# Tuning an antibody Fv against a mycobacterial 2Fe-2S protein

The target is a 2Fe-2S iron-sulfur cluster-binding protein from Mycobacteriaceae, and the binder is an antibody Fv.

Target sequence: MTGPERGAAPVTHSVEVEPRGIILNAYDGEAIMGAAQRCGFHWPTLCNGDGTCSICWVEVKAGEQHLSPMQDGERETLELLSVRLRAGRAIRLACQARVEGDITVWKAGVRPRTAEEAERADVVDEPLAPGI

Starting design: VH: QVQLQQSAAELARPGASVKMSCKASGYDFVDYMMHWIKQRPGQGLEWIGYIEPYEGYTEYNQKFRDKTTLTADKSSSTAYMQLSSLTSEDSAVYYCARLPDSPFDDDYWGQGTLVTVSA VL: QAVVTQESALTTSPGETVTLTCRSSTGAVTTSHYANWVQEKPDHLFTGLIGGTSNRNPGVPARFSGSLIGDKAALTITGAQTEDEAIYFCALYYKGLWVFGGGTKLTVL

Modelled complex:
Amino acid sequence: MTGPERGAAPVTHSVEVEPRGIILNAYDGEAIMGAAQRCGFHWPTLCNGDGTCSICWVEVKAGEQHLSPMQDGERETLELLSVRLRAGRAIRLACQARVEGDITVWKAGVRPRTAEEAERADVVDEPLAPGI
Amino acid sequence: QVQLQQSAAELARPGASVKMSCKASGYDFVDYMMHWIKQRPGQGLEWIGYIEPYEGYTEYNQKFRDKTTLTADKSSSTAYMQLSSLTSEDSAVYYCARLPDSPFDDDYWGQGTLVTVSA
Amino acid sequence: QAVVTQESALTTSPGETVTLTCRSSTGAVTTSHYANWVQEKPDHLFTGLIGGTSNRNPGVPARFSGSLIGDKAALTITGAQTEDEAIYFCALYYKGLWVFGGGTKLTVL
């Protein structure tokens, strides 16, 4: 492994995840869930980022203006959640909302990956290669 | 070692209500949804719904929405299901389960609570 | 309302390969249905076998594998053992809701 390429460090933003108090470093434009996974954290999801399941939902506690605008696909998936969950709360899909500044969010179930989870996640977190 | 310990079998009359419990250990109870599943003899499994225990948010299979109430007590790591207006159709084994919330998540099941509704 | 259909019963012999299937009333089963397979043994003992279509749970014997075959999810037991006699349920995910199949009773004689 050669030394790192020289260049400007990428811009990062602080993502605080309650209730556990996890602090993530997200690259500018990185999805919240993607930042968690890259930082070695488990985030509840079945769709692994394709935006078709609602399990990765997250409440934005602070910094909502620092998230990318909600697209129609995200909005449609969020409508699967109960109105009770959504009423009076800033709810996003963590796999779709991209970080553009410091935020604080709330999600139950976010935790460090185990070694076994990290091993298995390498297959799921990578884009699938074309082929058989 | 995740364990889900369910309360003892219930015998009830038609029209009554029963409330059963599911005590979780071996993991942080508020980090996972708790699902409830019904099994009648000779029938498959029916998904009833889940509770998110931190805030008490619930979702139900529509078939069970008027029949069931799901609750949780974070301080005791215990989920509850109440069945109301019991009929013979409610006689079944009821399971709590921690079902997958990722492609790599394992299933964990309670031992079941038998409910028998008879006149 | 989606319906998940499984064979009601199958019989096999020790050492044989058997495939159980899981069909969706809504069309082809895809990876977005996140097919799960669970085993029920006597006294209501449930063990998760396969998650996310093909991911074998830790500690599950290698003879169990999950896949998509045609329009269905499949659980294949390669070299069935007498202790594999059980009821096998599949569950499919439909945008926030799980639907279980009726279960397949596998007899190993």
């Amino acid at each position: 492994m050669t030394g790192p390429e020289r260049g400007a460090a990428p811009v990062t933003h602080s993502v605080e995840v309650e209730p556990r108090g996890i602090i993530l470093n997200a690259y500018d434009g990185e999805a919240i869930m993607g930042a968690a996974q890259r930082c070695g954290f488990h985030w509840p999801t079945l769709c692994n980022g394709d935006g078709t399941c609602s399990i990765c939902w997250v409440e934005v506690k602070a910094g909502e203006q620092h998230l990318s605008p909600m697209q129609d696909g995200e909005r449609e998936t969020l409508e699967l959640l109960s109105v009770r969950l959504r009423a009076g709360r800033a709810i996003r899909l963590a796999c779709q909302a991209r970080v553009e500044g410091d935020i604080t969010v709330w999600k139950a179930g976010v935790r460090p990956r185990t070694a076994e989870e990290a091993e298995r996640a390498d297959v799921v977190d990578e884009p699938l290669a074309p082929g058989i | 070692q995740v364990q889900l310990q369910q309360s003892a079998a219930e015998l009830a009359r038609p029209g009554a209500s029963v409330k059963m419990s599911c005590k979780a250990s071996g993991y942080d109870f508020v980090d996972y949804m708790m699902h409830w599943i019904k099994q009648r003899p000779g029938q498959g499994l029916e998904w009833i719904g889940y509770i998110e225990p931190y805030e008490g948010y619930t979702e139900y299979n529509q078939k069970f929405r008027d029949k069931t109430t799901l609750t949780a007590d974070k301080s005791s790591s215990t989920a509850y299901m109440q069945l109301s207006s019991l009929t013979s159709e409610d006689s079944a084994v009821y399971y709590c389960a921690r079902l997958p919330d990722s492609p790599f998540d394992d299933d964990y099941w309670g031992q079941g609570t038998l409910v028998t509704v008879s006149a | 309302q989606a319906v998940v259909t499984q064979e009601s019963a199958l019989t096999t012999s020790p050492g044989e390969t058997v495939t159980l299937t899981c069909r969706s009333s809504t069309g082809a089963v895809t990876t977005s249905h996140y097919a799960n397979w669970v085993q029920e043994k006597p006294d209501h003992l449930f063990t998760g076998l396969i998650g996310g279509t093909s991911n074998r749970n830790p500690g599950v014997p290698a003879r169990f594998s999950g896949s998509l075959i045609g329009d269905k999810a499949a659980l294949t037991i390669t070299g069935a053992q007498t202790e594999d006699e059980a009821i096998y349920f599949c569950a499919l995910y439909y945008k926030g809701l799980w639907v279980f199949g009726g279960g397949t009773k596998l007899t190993v004689l």

All structures and binding effects here are computed estimates that only experiments could confirm. Binder residues are marked HC (heavy chain) or LC (light chain), and unmarked residues belong to the target. Numbering runs sequentially along each chain rather than following an antibody scheme.

In the starting design, HC D28 and HC D31 of CDR-H1 form salt bridges with target R20. In CDR-H2, HC Y54 and HC E55 lie against W106, and the glutamate also pairs with R89. CDR-H3 makes backbone hydrogen bonds with T45 and sets HC F104 against R120 and V124. LC Y34, LC Y93 and LC W98 gather around L46, while LC K95 rests on L80.

Each step makes one or more swaps in the reference, the best design so far, and is judged against it.

Step 1. HC G56S is predicted to leave binding about the same. Neither glycine nor serine keeps a steady contact with the target from this CDR-H2 position, so the added hydroxyl seems to have nothing to work on. The starting design remains the reference.

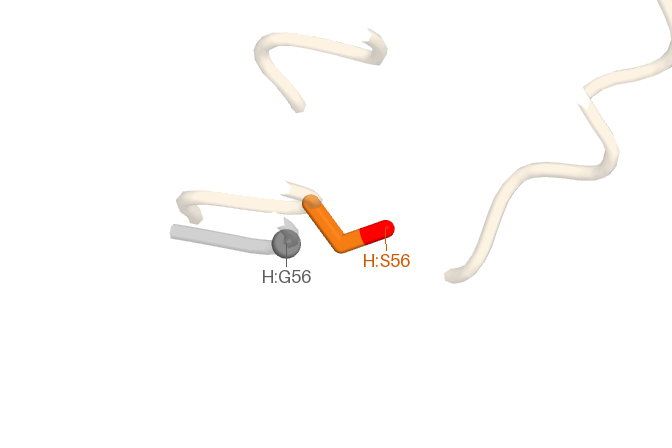
HC G56S is shown with the old side chain in gray and the new in orange; target residues, blue in close-ups, are too distant to appear here. Throughout, dashed lines are the polar contacts of just the one model drawn; only those that persist from model to model count as bonds in the text.

Step 2. LC K95N is predicted to strengthen binding. Like the long, charged lysine, the shorter, neutral asparagine leans from CDR-H3's light-chain counterpart, CDR-L3, onto L80 in a target helix. The pose shifts, however: the backbones of HC V30 and HC D31 gain hydrogen bonds to R20 and R111 respectively, while HC D28 loses its salt bridge and HC Y32 its hydrogen bond to R111. The benefit may lie in this reseating, since the local contact does not explain it. This variant becomes the reference.

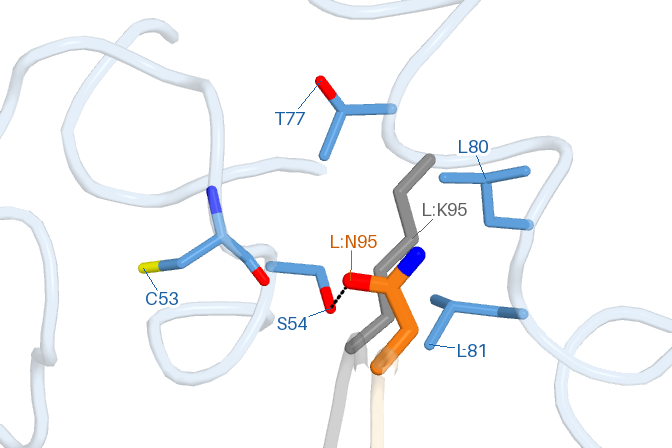
LC K95N is shown near target C53, S54, T77, L80 and L81, with the old binder laid onto the new pose.

Step 3. With HC E55D + HC P100D + LC L97I, predicted binding weakens greatly. In the reference, HC E55 lies against P19 and W106, HC P100 grazes L46, and LC L97 has no lasting contact. The variant cannot be placed reliably, so its contacts are unknown. A shorter acid in CDR-H2 or a new charge near hydrophobic L46 could be costly, but this step cannot assign the blame.

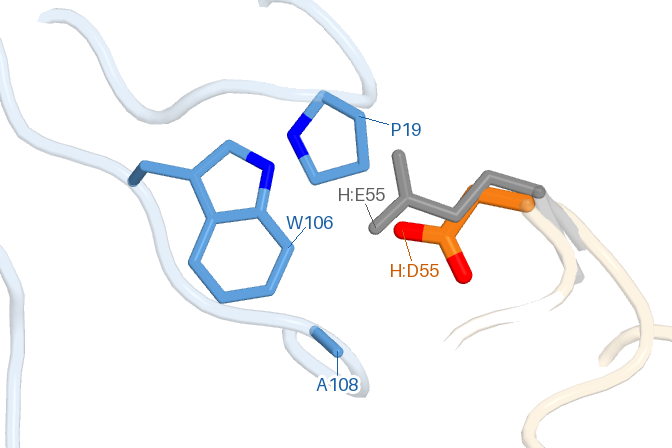
HC E55D is shown with target P19, W106 and A108, the variant laid onto the earlier pose.

Step 4. HC E55S + HC D101G + LC S32G is predicted to weaken binding sharply. Beforehand, HC D101 hydrogen-bonds to H42, sits against P44 and pairs its backbone with that of T45, while LC S32 only brushes T52. Glycine removes the HC D101 side chain and may loosen CDR-H3, and serine lacks the reach of HC E55. With no dependable pose for the variant, these remain possible causes.

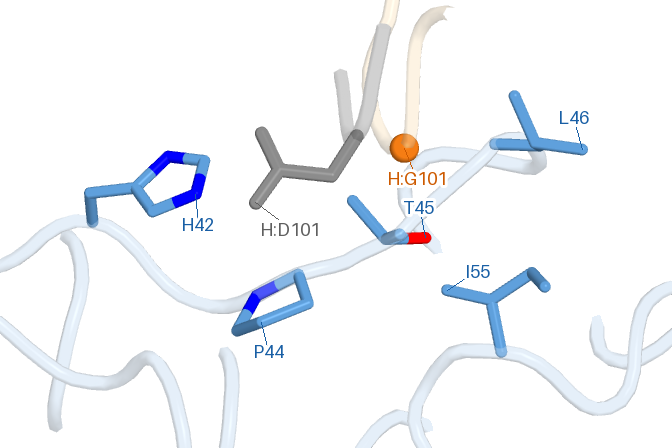
HC D101G is shown among target H42, P44, T45, L46 and I55.

Step 5. HC E55D alone is predicted to weaken binding. Aspartate keeps the charge but is one methylene shorter, and it holds on to W106 while losing P19. The CDR-H1 backbone bonds to R20 and R111 also go, and new contacts, including HC Y57 against L85, apparently do not compensate. This suggests that charge alone is not enough here. The step 2 design stays the reference.

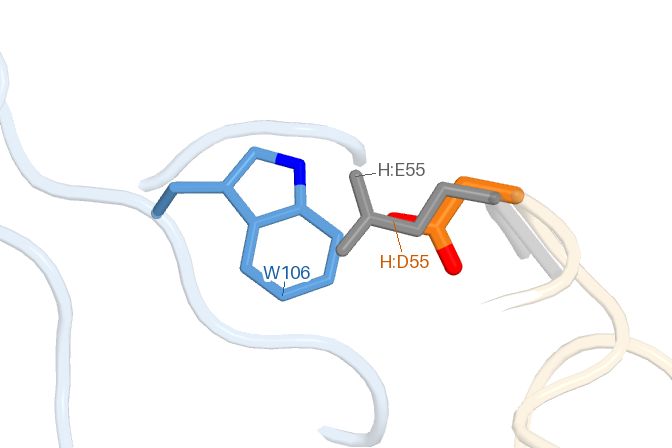
HC E55D is shown beside target W106, with the old binder laid onto the new pose.

Step 6. HC E52H + HC Y54E + HC P103W makes little difference to predicted binding. The histidine adds G109 to an existing contact with A108. The glutamate keeps the tyrosine's contact with R20 but loses P19. The bulky tryptophan keeps N48, gives up T45 and reaches V124 and L128. Nearby, HC E55 trades W106 for A108 and G109. Gains and losses may cancel, and none of these swaps is carried forward.

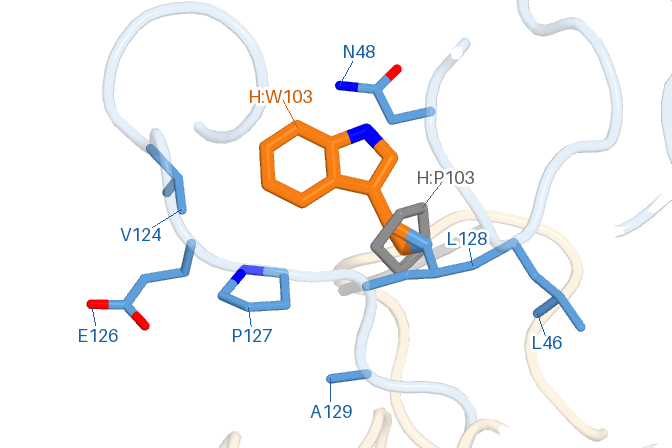
HC P103W is shown with target residues including L46, N48, V124 and L128.

Step 7. HC V30E + LC S32D + LC N95T is predicted to strengthen binding. HC E30 keeps the backbone bond that valine made to R20, and LC D32 settles against T52, which serine only skimmed. LC T95 touches L81 as well as L80, plausibly because threonine's methyl group suits the leucines better than a polar amide does. Elsewhere, HC Y57 gains a hydrogen bond to R89, and LC Y93 leaves L46 and bonds to S54. The step does not separate the contributions, and all three swaps enter the new reference.

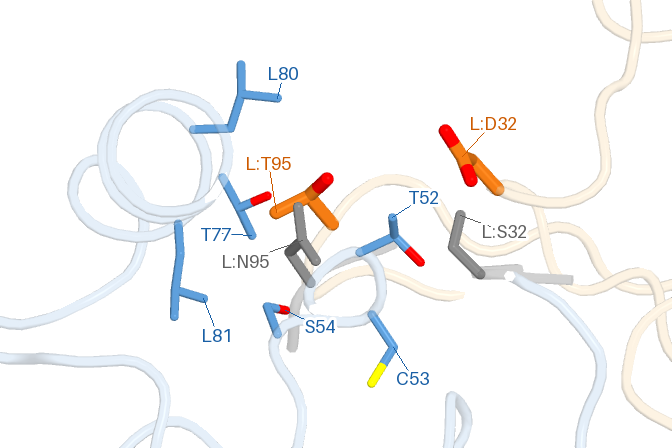
LC N95T and LC S32D are shown with target T52, C53, S54, T77, L80 and L81.

Step 8. The reversal LC T95N weakens predicted binding. Asparagine retains L80 but loses L81, the hydrogen bonds from HC Y57 to R89 and LC Y93 to S54 disappear, and LC Y93 returns to L46. This single swap isolates a contribution from threonine, which seems both to fit the helix and to support bonds farther away. LC T95 is kept.

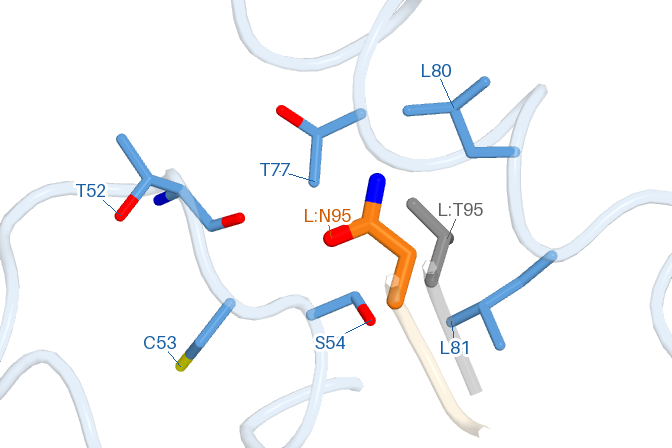
LC T95N is shown near target residues including S54, T77, L80 and L81.

Step 9. HC E55D + LC D32S + LC T95N is predicted to weaken binding greatly. In the reference, HC E55 lies against P19 and W106 and now also hydrogen-bonds to W106, whereas aspartate only grazes W106 and R89. The light chain loosens its hold on T52 and loses L81. The pose shifts as well, breaking the CDR-H1 backbone bonds to R20 and R111. Losses on both chains probably add up.

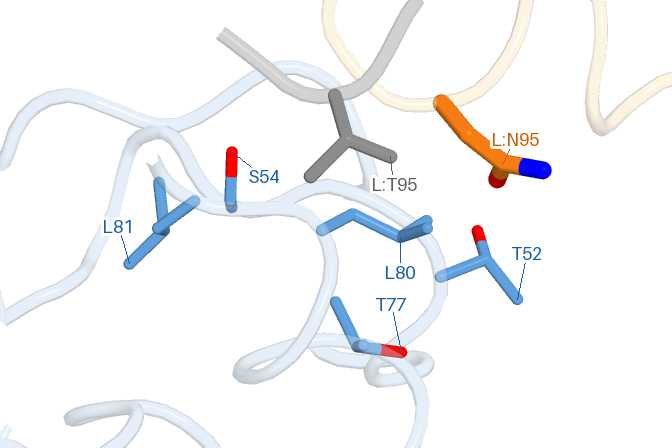
LC T95N is shown with target T52, S54, T77, L80 and L81.

Step 10. For HC E55D + HC P100D + HC D105S, the prediction is much weaker binding. Of the residues replaced, only HC E55 is closely engaged; HC P100 just reaches L46, and HC D105 has no stable partner on the target. No trustworthy pose emerges. The proline and aspartate might help shape CDR-H3, but their effects cannot be separated from that of HC E55D.

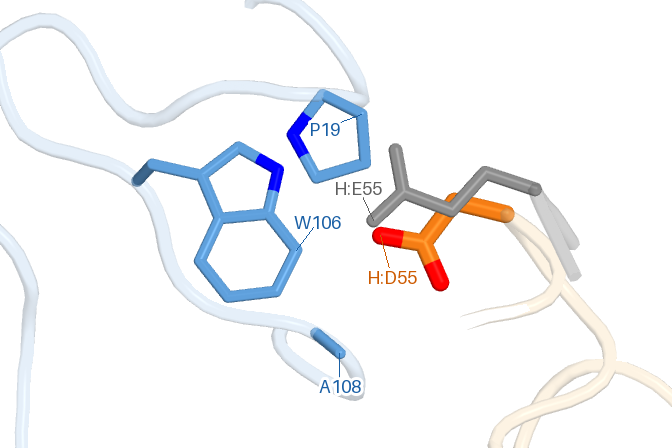
HC E55D is shown near target P19, W106 and A108, with the variant placed on the earlier pose.

Step 11. HC E55D, made alone in the step 7 reference, is predicted to weaken binding severely. Aspartate still touches W106 but loses the hydrogen bond to it and the contact with P19. The CDR-H1 backbone bonds and the bond from HC Y57 to R89 vanish too. The penalty exceeds that in step 5, perhaps because more of this interface depends on the glutamate's reach.

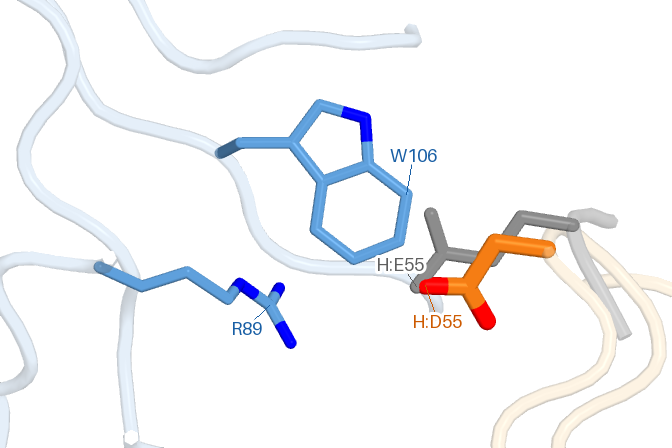
HC E55D is shown with target R89 and W106, the old binder laid onto the new pose.

Step 12. HC Y54W + HC D101W + LC L97Y greatly weakens predicted binding. In the reference, HC Y54 covers P19 and R20, HC D101 fits against H42, P44 and T45, and LC L97 lightly touches R84. Every swap adds bulk, and HC D101W also removes a hydrogen-bonding carboxylate. Crowding is a reasonable guess, but the variant's pose is too uncertain to show it.

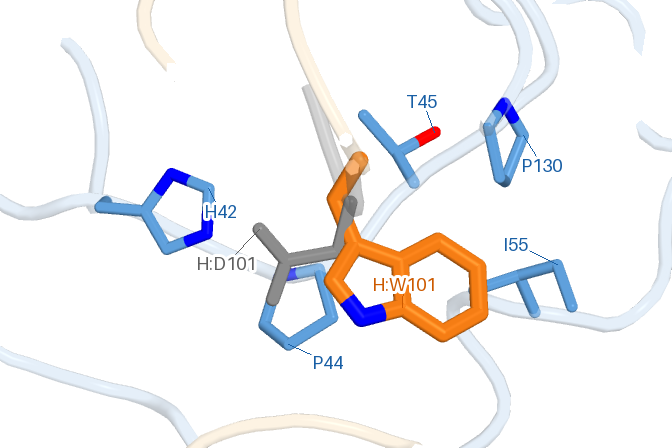
HC D101W is shown among target H42, P44, T45, I55 and P130.

Step 13. HC Y57I + LC T31D + LC N55V is predicted to weaken binding by a wide margin. HC Y57 lies against target W57, W106 and A108 and hydrogen-bonds to R89. Isoleucine, with neither ring nor hydroxyl, keeps only W57. The light-chain swaps lose faint contacts with G131 and L128, and a shift in pose brings LC D32 near the like-charged D50. Losing the tyrosine is the likeliest cause, though it is not tested alone.

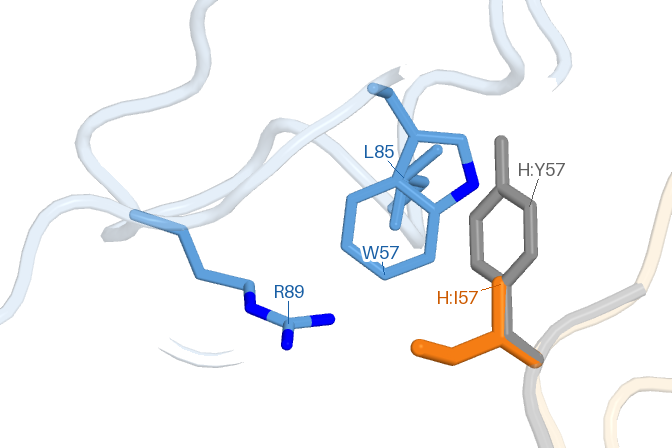
HC Y57I is shown with target W57, L85 and R89, the old binder laid onto the new pose.

Step 14. After HC D31P + LC Y93E + LC T95S, predicted binding is far weaker. Proline cannot reproduce the salt bridge from HC D31 to R20. Glutamate replaces the LC Y93 ring that rests on C53 and I55, and serine lacks the methyl group that LC T95 carries near L80 and L81. Any of these could matter, and there is no reliable pose to help distinguish them.

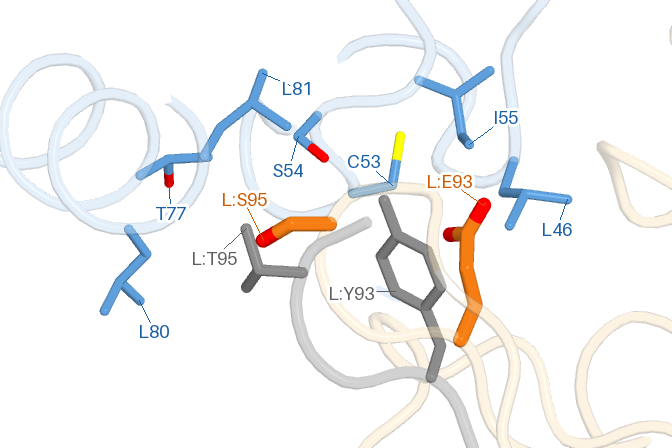
LC T95S and LC Y93E are shown near target C53, S54, I55, L80 and L81, with the variant laid onto the earlier pose.

Step 15. HC E55T is predicted to weaken binding greatly. Threonine keeps P19 but loses W106, the reverse of what aspartate does. HC Y54 also loses P19, and HC Y57 its bond to R89. Neither shorter side chain appears able to span P19 and W106 as glutamate does.

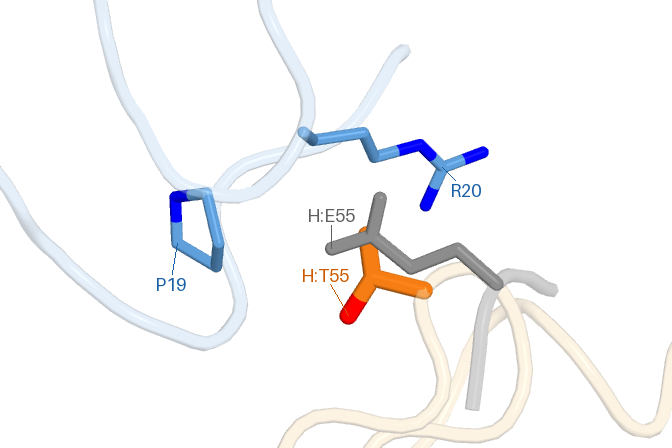
HC E55T is shown beside target P19 and R20, with the old binder laid onto the new pose.

The best design overall is the step 7 reference, which differs from the start by HC V30E + LC S32D + LC K95T. It is predicted to bind far more strongly than the starting design, with moderate confidence in the modelled interface.

Final design: VH: QVQLQQSAAELARPGASVKMSCKASGYDFEDYMMHWIKQRPGQGLEWIGYIEPYEGYTEYNQKFRDKTTLTADKSSSTAYMQLSSLTSEDSAVYYCARLPDSPFDDDYWGQGTLVTVSA VL: QAVVTQESALTTSPGETVTLTCRSSTGAVTTDHYANWVQEKPDHLFTGLIGGTSNRNPGVPARFSGSLIGDKAALTITGAQTEDEAIYFCALYYTGLWVFGGGTKLTVL

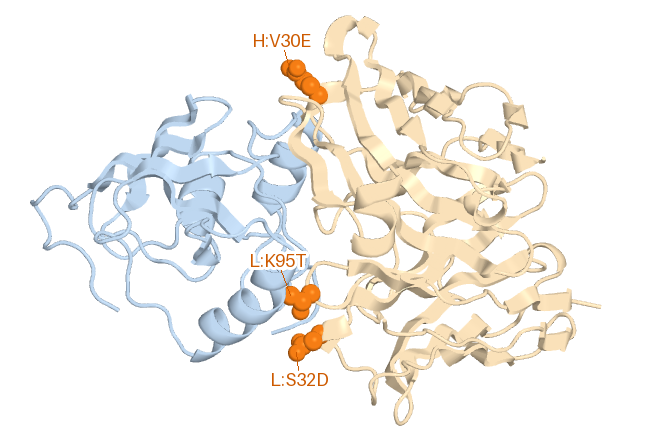
The final complex is shown with the target in pale blue, the binder in pale orange and the side chains changed by HC V30E + LC S32D + LC K95T as orange spheres.

Against this target, the predictions most clearly favor glutamate at HC 55, long enough to span P19 and W106, and threonine at LC 95, compact and partly hydrophobic against L80 and L81. Contacts and combined swaps give less direct support to tyrosines at HC 57 and LC 93, which offer both a ring and a hydrogen bond, and to aspartates at HC 31 and HC 101, facing R20 and H42. HC E30 and LC D32 belong to the favored design, though their separate worth is unknown. The aromatics LC Y34 and LC W98 cover L46, and HC F104 meets R120 and L128, but these are never varied. The predictions argue against shortening HC 55 and, more tentatively, against aspartate at HC 100, glycine or tryptophan at HC 101, and removing the rings at HC 57 or LC 93.